# Editing a minibinder against a Solirubrobacterales histidine phosphatase family protein

Target sequence: MILLARHGETDDNRARRFQGRRNPPLNETGRAQARELAAGVRDERVVALYVSPLARAWETASIAGEVLGLEPLPDERLVEVDVGDWAGRLHDEVAAAEPQAYQDWVDADEEFRFPGGESIGEQHKRVAAAVEDIRAAVDGPALVVCHGGTIRAALLDALGSDALALRPANGSVHRLPACARRPRRPGAPVAGGDCV

Starting binder, 91 residues: SLTEGLIDQETIWEVLSDPNITEEEAVEKLKELMKKQYEDAQLGGDDLDENLEKLEELIRELYKNGEDPDTKYEKVYEFFKKVMMQHPVYD

Co-folded model of the target and the binder:
């Protein structure tokens, strides 16, 4: 079983600034969120801790690892989507200066590419590979500390377009479903064969 | 819970599929669910009142037309999805 956690808050989050591959540390709210995250998963009996090497995720995992008694294992495939030319700019600044490109991001699917950066589909491919390797390597619950875009990427195969509506809060934890197939609505039959 | 930030599909289905829940009760329950969704996802509330009004209009139209539970669920769930997607949070 895999538990996906978004890192604690940074000052870029508070300011509504694009981060991507920028490397800001946690703020004080973010550190408190990391402690709450660790307390919230204590009963899950986590046996492995994986982490994006970006500082905000690393610090979150280091705080959680001390509480859980686990050493964080970095995986570069877990880093946030490269937002390219938008890195360090305010959301509202980009929306005003490049309204069509900003709206294309708001409406995005896997084809969307950040100018000078990565596509959502490219992130999906590398994150799916990391998740597959973690599943194969760990016998028991694994905690993966990463980013909002990374969590969406990890859920795309299981949830399809429903993953696009995910809005993970800083310090939140999400269970990755074991089955890639899901019902049309709660309680409905699952279409097709077994989980793949 | 370990599903925070996801739309609560179970509550939407339970409300809209229960023949004992009135139109007024469905409006009230699903508006409260949207408020909780904003809180759980840490969204700014600038558009909350507008979206609550649109949600109410949608629910009342679905009940007025006598739509089946599956159709009501699908349309309400897609509205929740559309609302969440207006709030980009991917960095």
């Amino acid at each position: 079983m895999i538990l996906l956690a978004r890192h604690g808050e940074t000052d870029d989050n508070r300011a509504r600034r694009f981060q991507g591959r920028r490397n800001p540390p946690l703020n004080e709210t973010g550190r408190a969120q990391a402690r709450e995250l660790a307390a919230g998963v204590r009963d899950e009996r986590v046996v492995a801790l994986y982490v994006s090497p970006l500082a905000r995720a690393w610090e979150t995992a280091s705080i959680a690892g001390e509480v859980l008694g686990l050493e964080p294992l970095p995986d570069e495939r877990l880093v946030e989507v490269d937002v390219g030319d938008w890195a360090g700019r305010l959301h509202d600044e980009v929306a005003a200066a490049e309204p069509q490109a900003y709206q294309d991001w708001v409406d995005a699917d896997e084809e969307f590419r950040f100018p000078g950066g990565e596509s959502i589909g490219e992130q999906h491919k590398r994150v799916a590979a990391a998740v597959e390797d973690i599943r194969a390597a760990v016998d028991g619950p694994a905690l993966v500390v990463c980013h909002g875009g990374t969590i969406r990427a990890a859920l795309l195969d299981a949830l399809g377009s429903d993953a696009l509506a995910l809005r993970p809060a800083n310090g939140s934890v999400h269970r990755l479903p074991a089955c890639a197939r899901r019902p049309r609505r709660p309680g409905a039959p699952v279409a097709g064969g077994d989980c793949v | 819970s370990l599903t925070e930030g996801l739309i609560d599909q179970e509550t939407i289905w339970e409300v809209l599929s229960d023949p004992n829940i009135t139109e007024e009760e469905a409006v009230e329950k699903l508006k409260e669910l949207m408020k909780k969704q904003y809180e759980d996802a840490q969204l700014g509330g600038d558009d909350l009142d507008e979206n609550l009004e649109k949600l109410e209009e949608l629910i009342r139209e679905l009940y007025k037309n006598g739509e089946d539970p599956d159709t009501k669920y699908e349309k309400v769930y897609e509205f929740f999805k559309k609302v969440m997607m207006q709030h980009p949070v991917y960095d």

In the starting complex, the binder's N-terminal loop lay along the target's V173 and H174, and its helices 1 and 4 met the target's R185 and P186. Helix 4 continued past the target's D162–R167 stretch, and the C-terminal tail reached toward the target's R6 and Q19.

All structures and effects on binding came from a prediction model, and none was measured. Each mutant was built from, and compared with, the best design so far, called the parent.

## The terminal loops

Engineered into the starting binder, H87L+Y90I loosened predicted binding. L87 kept the backbone hydrogen bond to the target's R167, and I90 made one to the target's R6, where tyrosine had only grazed the target. These contacts did not explain the decline.

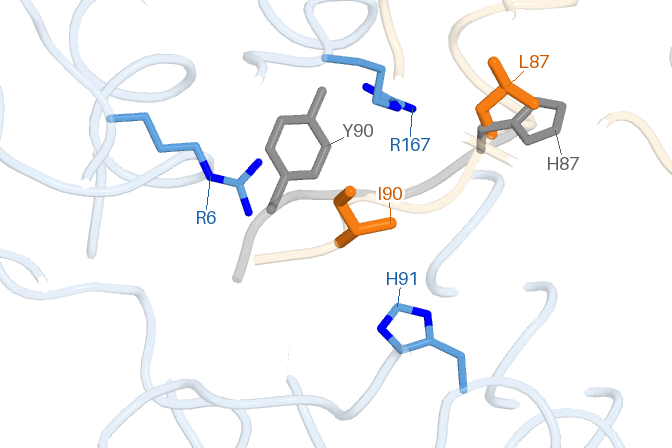
H87L+Y90I near the target's R6, H91 and R167, with the old binder overlaid on the new pose, old side chains gray, new ones orange and target residues blue. Dashes in these pictures mark polar contacts in a single prediction; the text counts only contacts that most of the models share.

Given L2W+L6V+D70T+P88D, the model expected diminished binding and found no reliable pose. In the parent, binder residues 2, 6 and 88 had rested against the target's V173, L166 and W105/V106, respectively. Threonine could not replace binder D70's salt bridge to the target's R185, but any of the edits could have been responsible.

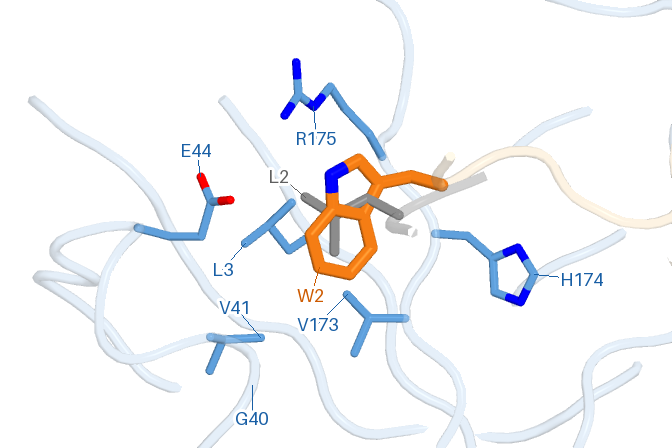
L2W near the target's L3, E44 and V173–R175.

Carrying P88N+Y90L, the binder was essentially unchanged in predicted binding, so the parent stayed. N88 added a hydrogen bond to the backbone of the target's W105, and L90 nestled among the target's F18, V81, W105 and F114. Binder E74 lost its salt bridge to the target's R184, possibly offsetting the gains.

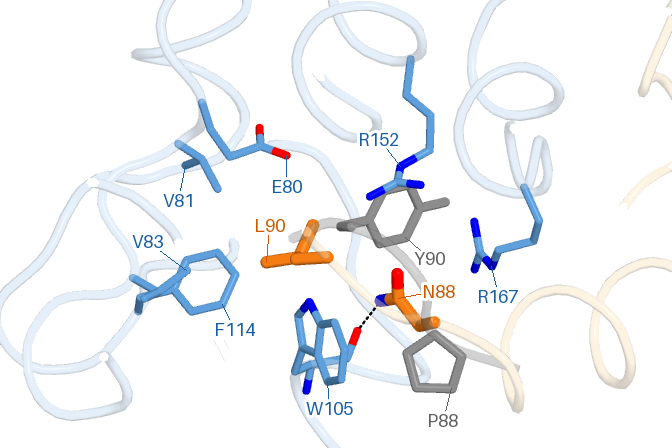
P88N+Y90L near the target's V81, W105, F114 and R167.

Relative to the parent, Y77W+Y90S seemed to leave modelled complex formation unaffected and was not kept. In helix 4, W77 still touched the target's D162 but lacked tyrosine's hydrogen bond to it. S90 bonded to the target's R6 through its backbone, which requires no particular side chain.

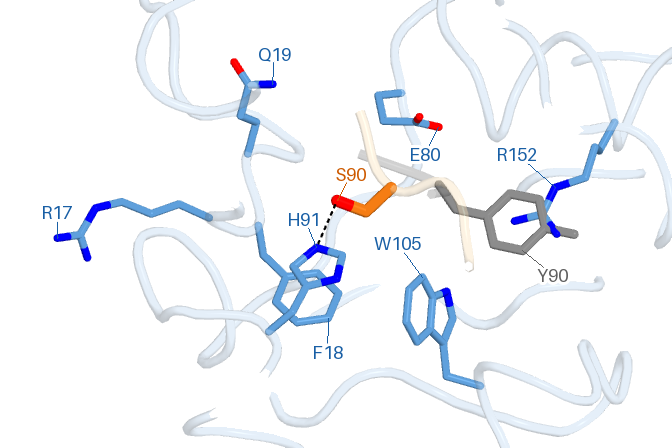
Y90S near the target's F18, Q19, H91 and W105.

The Q86S+V89F edits tightened predicted binding, and this mutant became the parent. Binder V89 had leaned only on the target's R167, whereas F89 reached the target's W105, G148, G149, R152, R167 and P168. Glycines leave room for a ring, and tryptophan and arginine offer flat surfaces to lie against. Since S86 made no lasting contact, F89 was the likelier cause, though it was not tested alone.

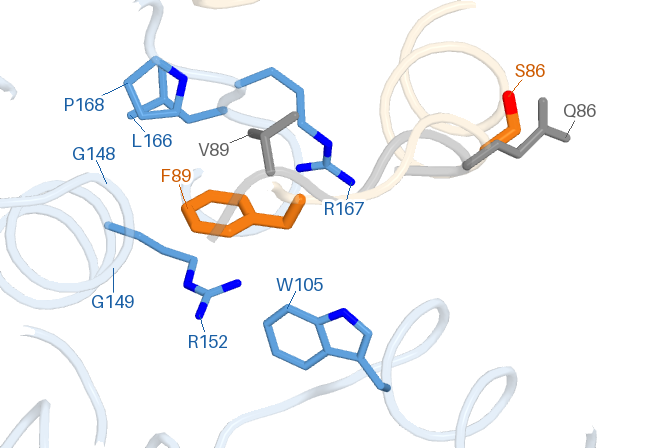
Q86S+V89F near the target's W105, G148, G149, R152, R167 and P168.

## Helix 4 and the flanking contacts

With Q9M+A41G+K81R+F89M, the model expected greatly diminished binding, and the binder adopted a different pose. M89 lay at the target's V173 and R175, away from the pocket phenylalanine had filled. Binder R81 lacked lysine's bonds to the target's S161 and D162, while M9 met the target's P183 and P186, and G41 bonded to the target's R175. Losing the ring or the lysine may have unseated the binder.

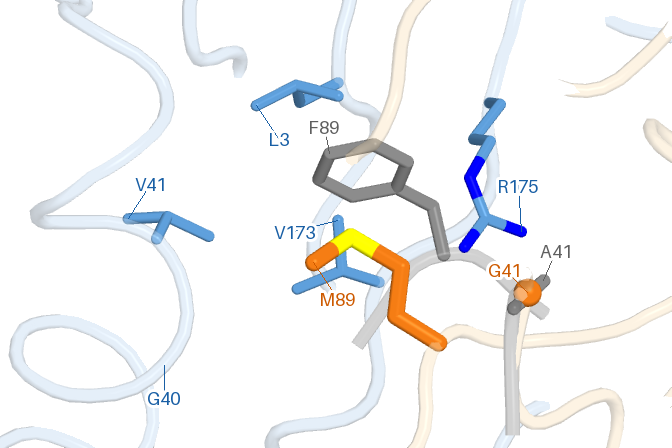
F89M and A41G near the target's L3, V173 and R175, with the old binder overlaid on the new pose.

Carrying L2I+M85R, the binder improved in predicted binding and became the parent. Binder L2 had by then lost steady contact, but I2 fitted against the target's L3, E44, V173 and R175, and neighboring T3 paired backbones with that R175. In helix 4, R85 retained methionine's contacts with the target's L164 and A165 and added hydrogen bonds to the target backbone at D107 and A108. Arginine's long stem and polar tip suited both jobs, despite the like charge of the target's R167 nearby. Either edit could have supplied the gain.

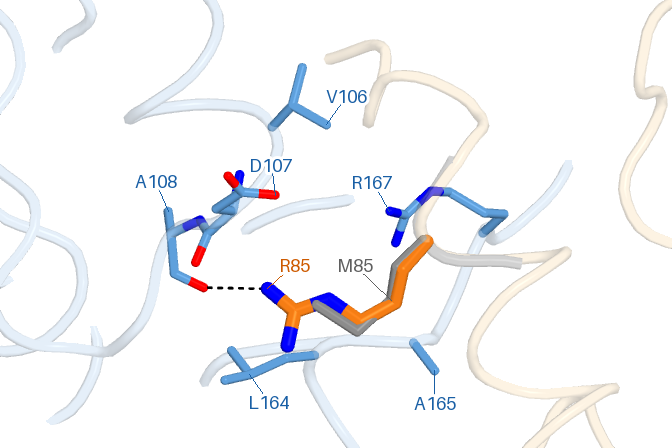
M85R near the target's D107, A108, L164, A165 and R167.

Relative to this parent, G5L+Y90W seemed to disfavor the modelled complex. L5 found no steady partner, and W90 merely reproduced the contacts tyrosine now made with the target's R6, R16 and H91. Binder A41 and P88 lost their contacts with the target's R167 and Y102, so the extra bulk may have disturbed the fit.

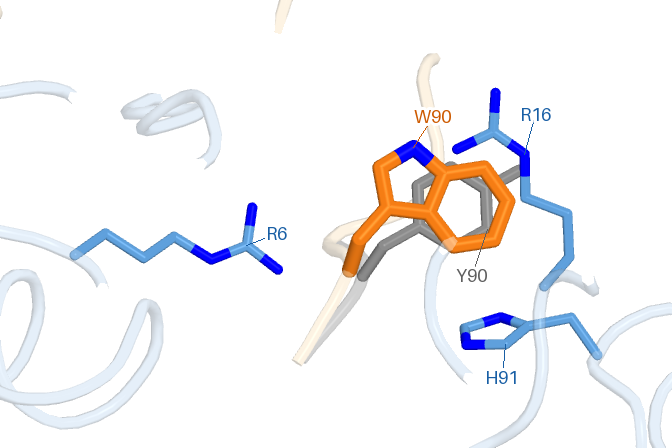
Y90W beside the target's R6, R16 and H91.

Engineered into the N-terminal loop, E4I+L6I preserved predicted binding without displacing the parent. I4 settled against the target's R175, which glutamate had only brushed. I6 kept the target's L166 and gained D162, but gave up leucine's reach to R167, P168 and H174, apparently an even trade overall.

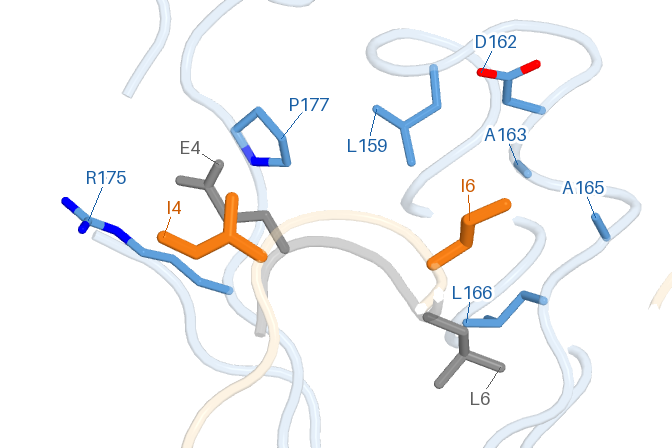
E4I+L6I near the target's D162, L166 and R175.

Given E4K+R85K+F89K+Y90L, the model expected sharply diminished binding. Binder K4 made a backbone bond to the target's H174, but K85 lost the bonds to the target's D107 and A108, and L90 hardly engaged. K89 bonded to the target backbone at W105 and V106, yet abandoned G148, G149 and P168. It also put a positive charge near the target's R152 and R167, probably a poor substitute for a ring.

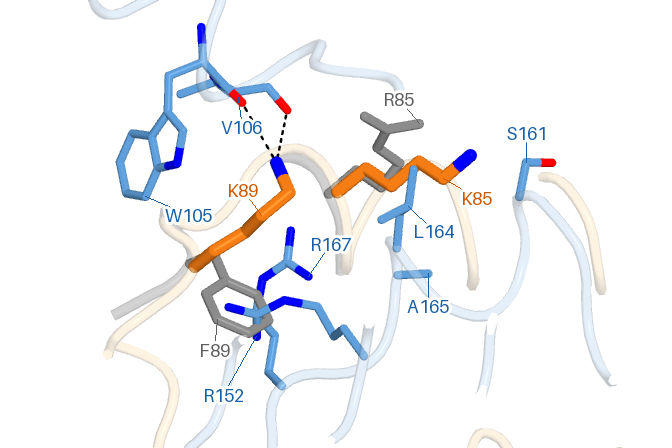
F89K and R85K near the target's W105, R152, A165 and R167.

Carrying A41G+K81Q, the binder was severely impaired in predicted binding, with no dependable pose. Binder A41, in helix 2, had touched the target's R167, and glycine tends to destabilize helices. Neutral glutamine could not maintain binder K81's salt bridge to the target's D162. Both mutants that changed K81 also carried A41G, so the two effects could not be separated.

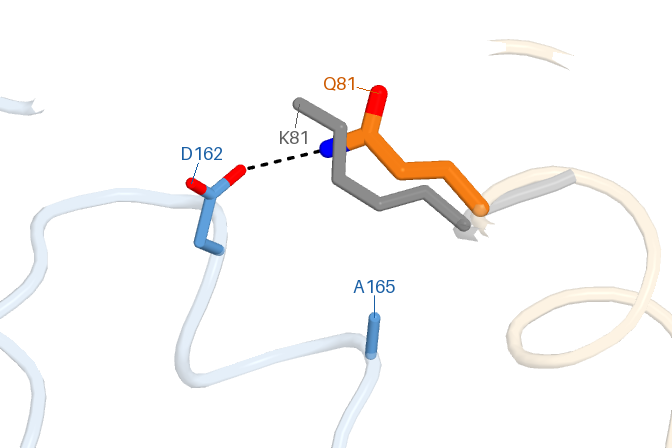
K81Q beside the target's D162 and A165.

## The loops along the target's L166, R167 and R175

Relative to the parent, G5D+H87Y seemed to strongly disfavor the modelled complex. D5 had no steady partner, and Y87 kept the backbone bond to the target's R167. Binder L43, Y73 and P88 each lost a contact, but the size of the drop was not well explained. As with G5L, a side chain at binder position 5 may have restricted the loop.

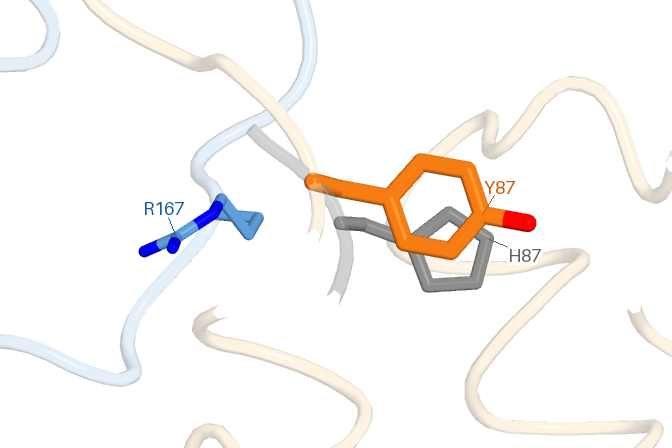
H87Y beside the target's R167.

The E4M+L6I edits loosened predicted binding. M4 lay on the target's R175, I6 again met the target's D162 and L166, and binder Q42 lost its bond to the backbone of the target's N170. The neutral E4I+L6I mutant had shown these changes too, so methionine seemed less suitable than isoleucine at position 4, for reasons the contacts did not reveal.

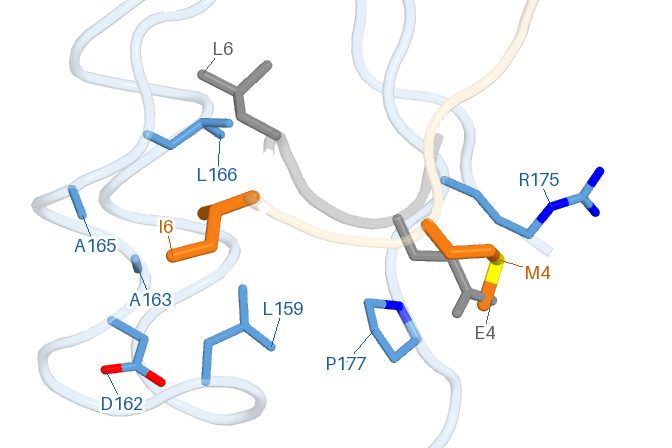
E4M+L6I near the target's D162, L166 and R175.

With E4L+Y77W, the model expected unaltered binding, and the parent stayed. L4 only skimmed the target's R175, and W77 again gave up the hydrogen bond to the target's D162. Both mutants carrying Y77W were neutral, suggesting that this bond was dispensable.

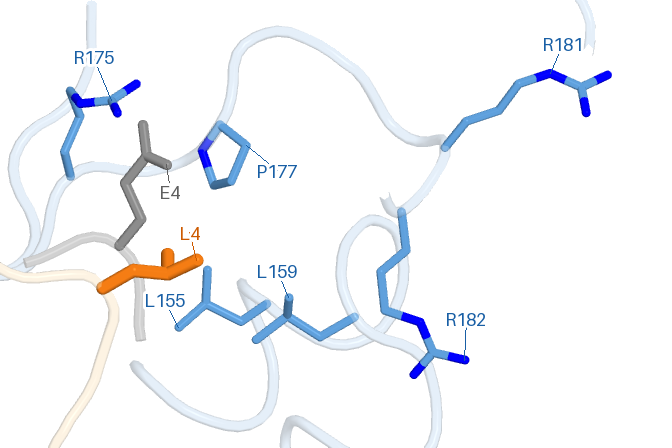
E4L near the target's L155, L159, R175 and P177.

Carrying S1E+L6G, the binder was impaired in predicted binding. E1, like serine, scarcely reached the target's V173. G6 had no side chain to cover the target's L166, R167, P168 and H174, making lost packing the likelier cause.

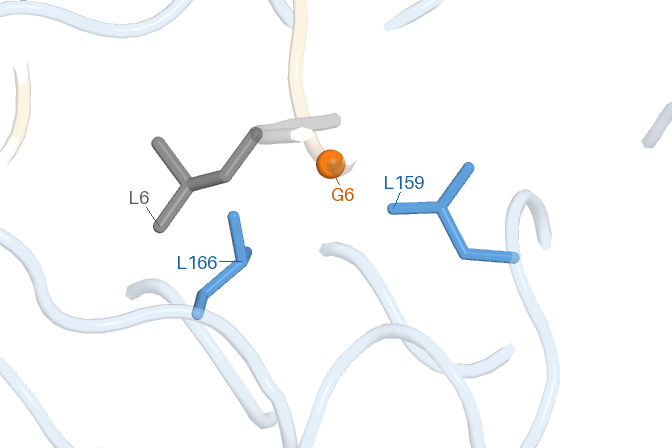
L6G near the target's L159 and L166, with the old binder overlaid on the new pose.

Relative to the parent, T3S+L6P+G44P+H87Q seemed to favor the modelled complex, and all four edits were carried forward. S3 extended the backbone pairing from the target's R175 to V173, and binder E4 formed a salt bridge with that R175. P6 sat on the target's D162, A165 and L166, while P44 only brushed the target's R16. Q87 kept the backbone bond to the target's R167, and binder P88 added another. The new prolines may have stiffened their loops, but no edit could be credited alone.

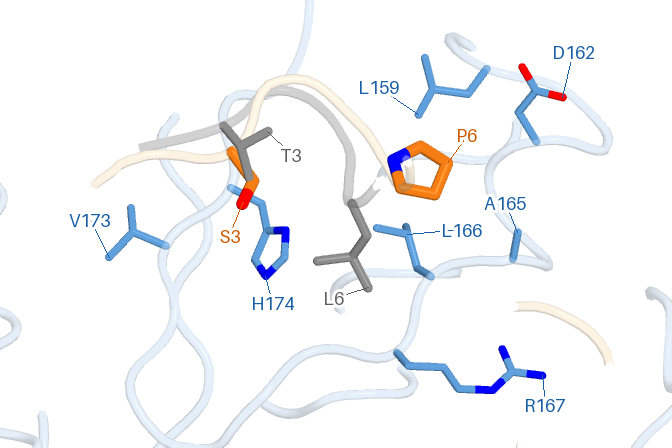
L6P and T3S near the target's D162, A165, L166, V173 and H174.

Engineered into this parent, Q42H+Y73L+Q87R+Y90K greatly loosened predicted binding and left no credible pose. Binder Q42 had engaged the target's A169 and N170, and Y73 had covered the target's R185 and P186. The edits also added positive charges at positions that had faced the target's R167, R6 and R16, so repulsion was one possible cause.

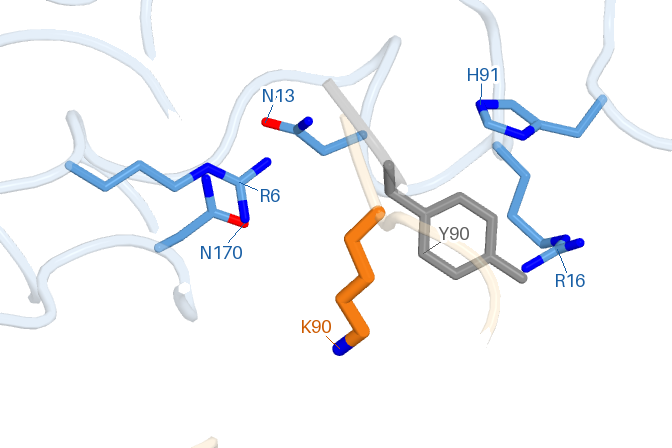
Y90K near the target's R6, R16 and H91.

## The whole interface

The best design combined L2I+T3S+L6P+G44P+M85R+Q86S+H87Q+V89F. It had a confidently modelled interface and far better predicted binding than the start.

Final binder: SISEGPIDQETIWEVLSDPNITEEEAVEKLKELMKKQYEDAQLPGDDLDENLEKLEELIRELYKNGEDPDTKYEKVYEFFKKVMRSQPFYD

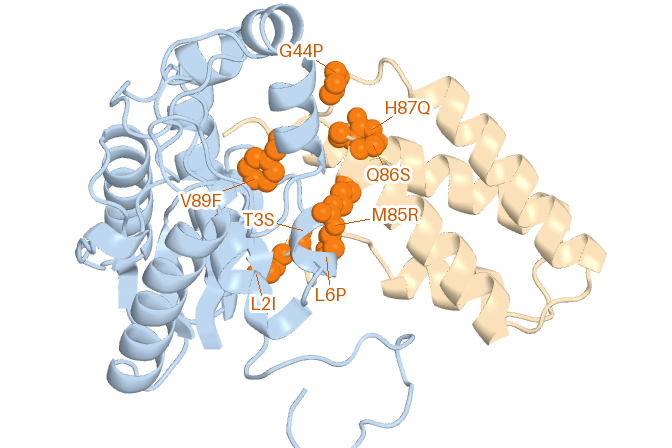
The final complex, with the target pale blue, the binder pale orange and side chains that differ from the start as orange spheres.

Although edits were always tested in groups, the predictions favored an aromatic ring at binder position 89, between the target's W105, G148, G149 and R167. In helix 4, they favored arginine at 85, reaching the target backbone at D107 and A108, and lysine at 81, paired with the target's D162. Binder W13, D70 and Y73 supplied rings and a negative charge for the target's R185 and P186.

At the binder's N-terminus, the predictions favored isoleucine at 2, backbone pairing at 3 with the target's V173 and R175, glycine at 5, and a nonpolar residue such as proline at 6 against the target's L166. The tail held the target's R167 and R6 largely through backbone bonds, and larger rings at binder positions 87 and 90 brought no predicted gain. The changes to avoid were those that stripped away packing, removed the K81 salt bridge or set new positive charges in the tail among the target's arginines.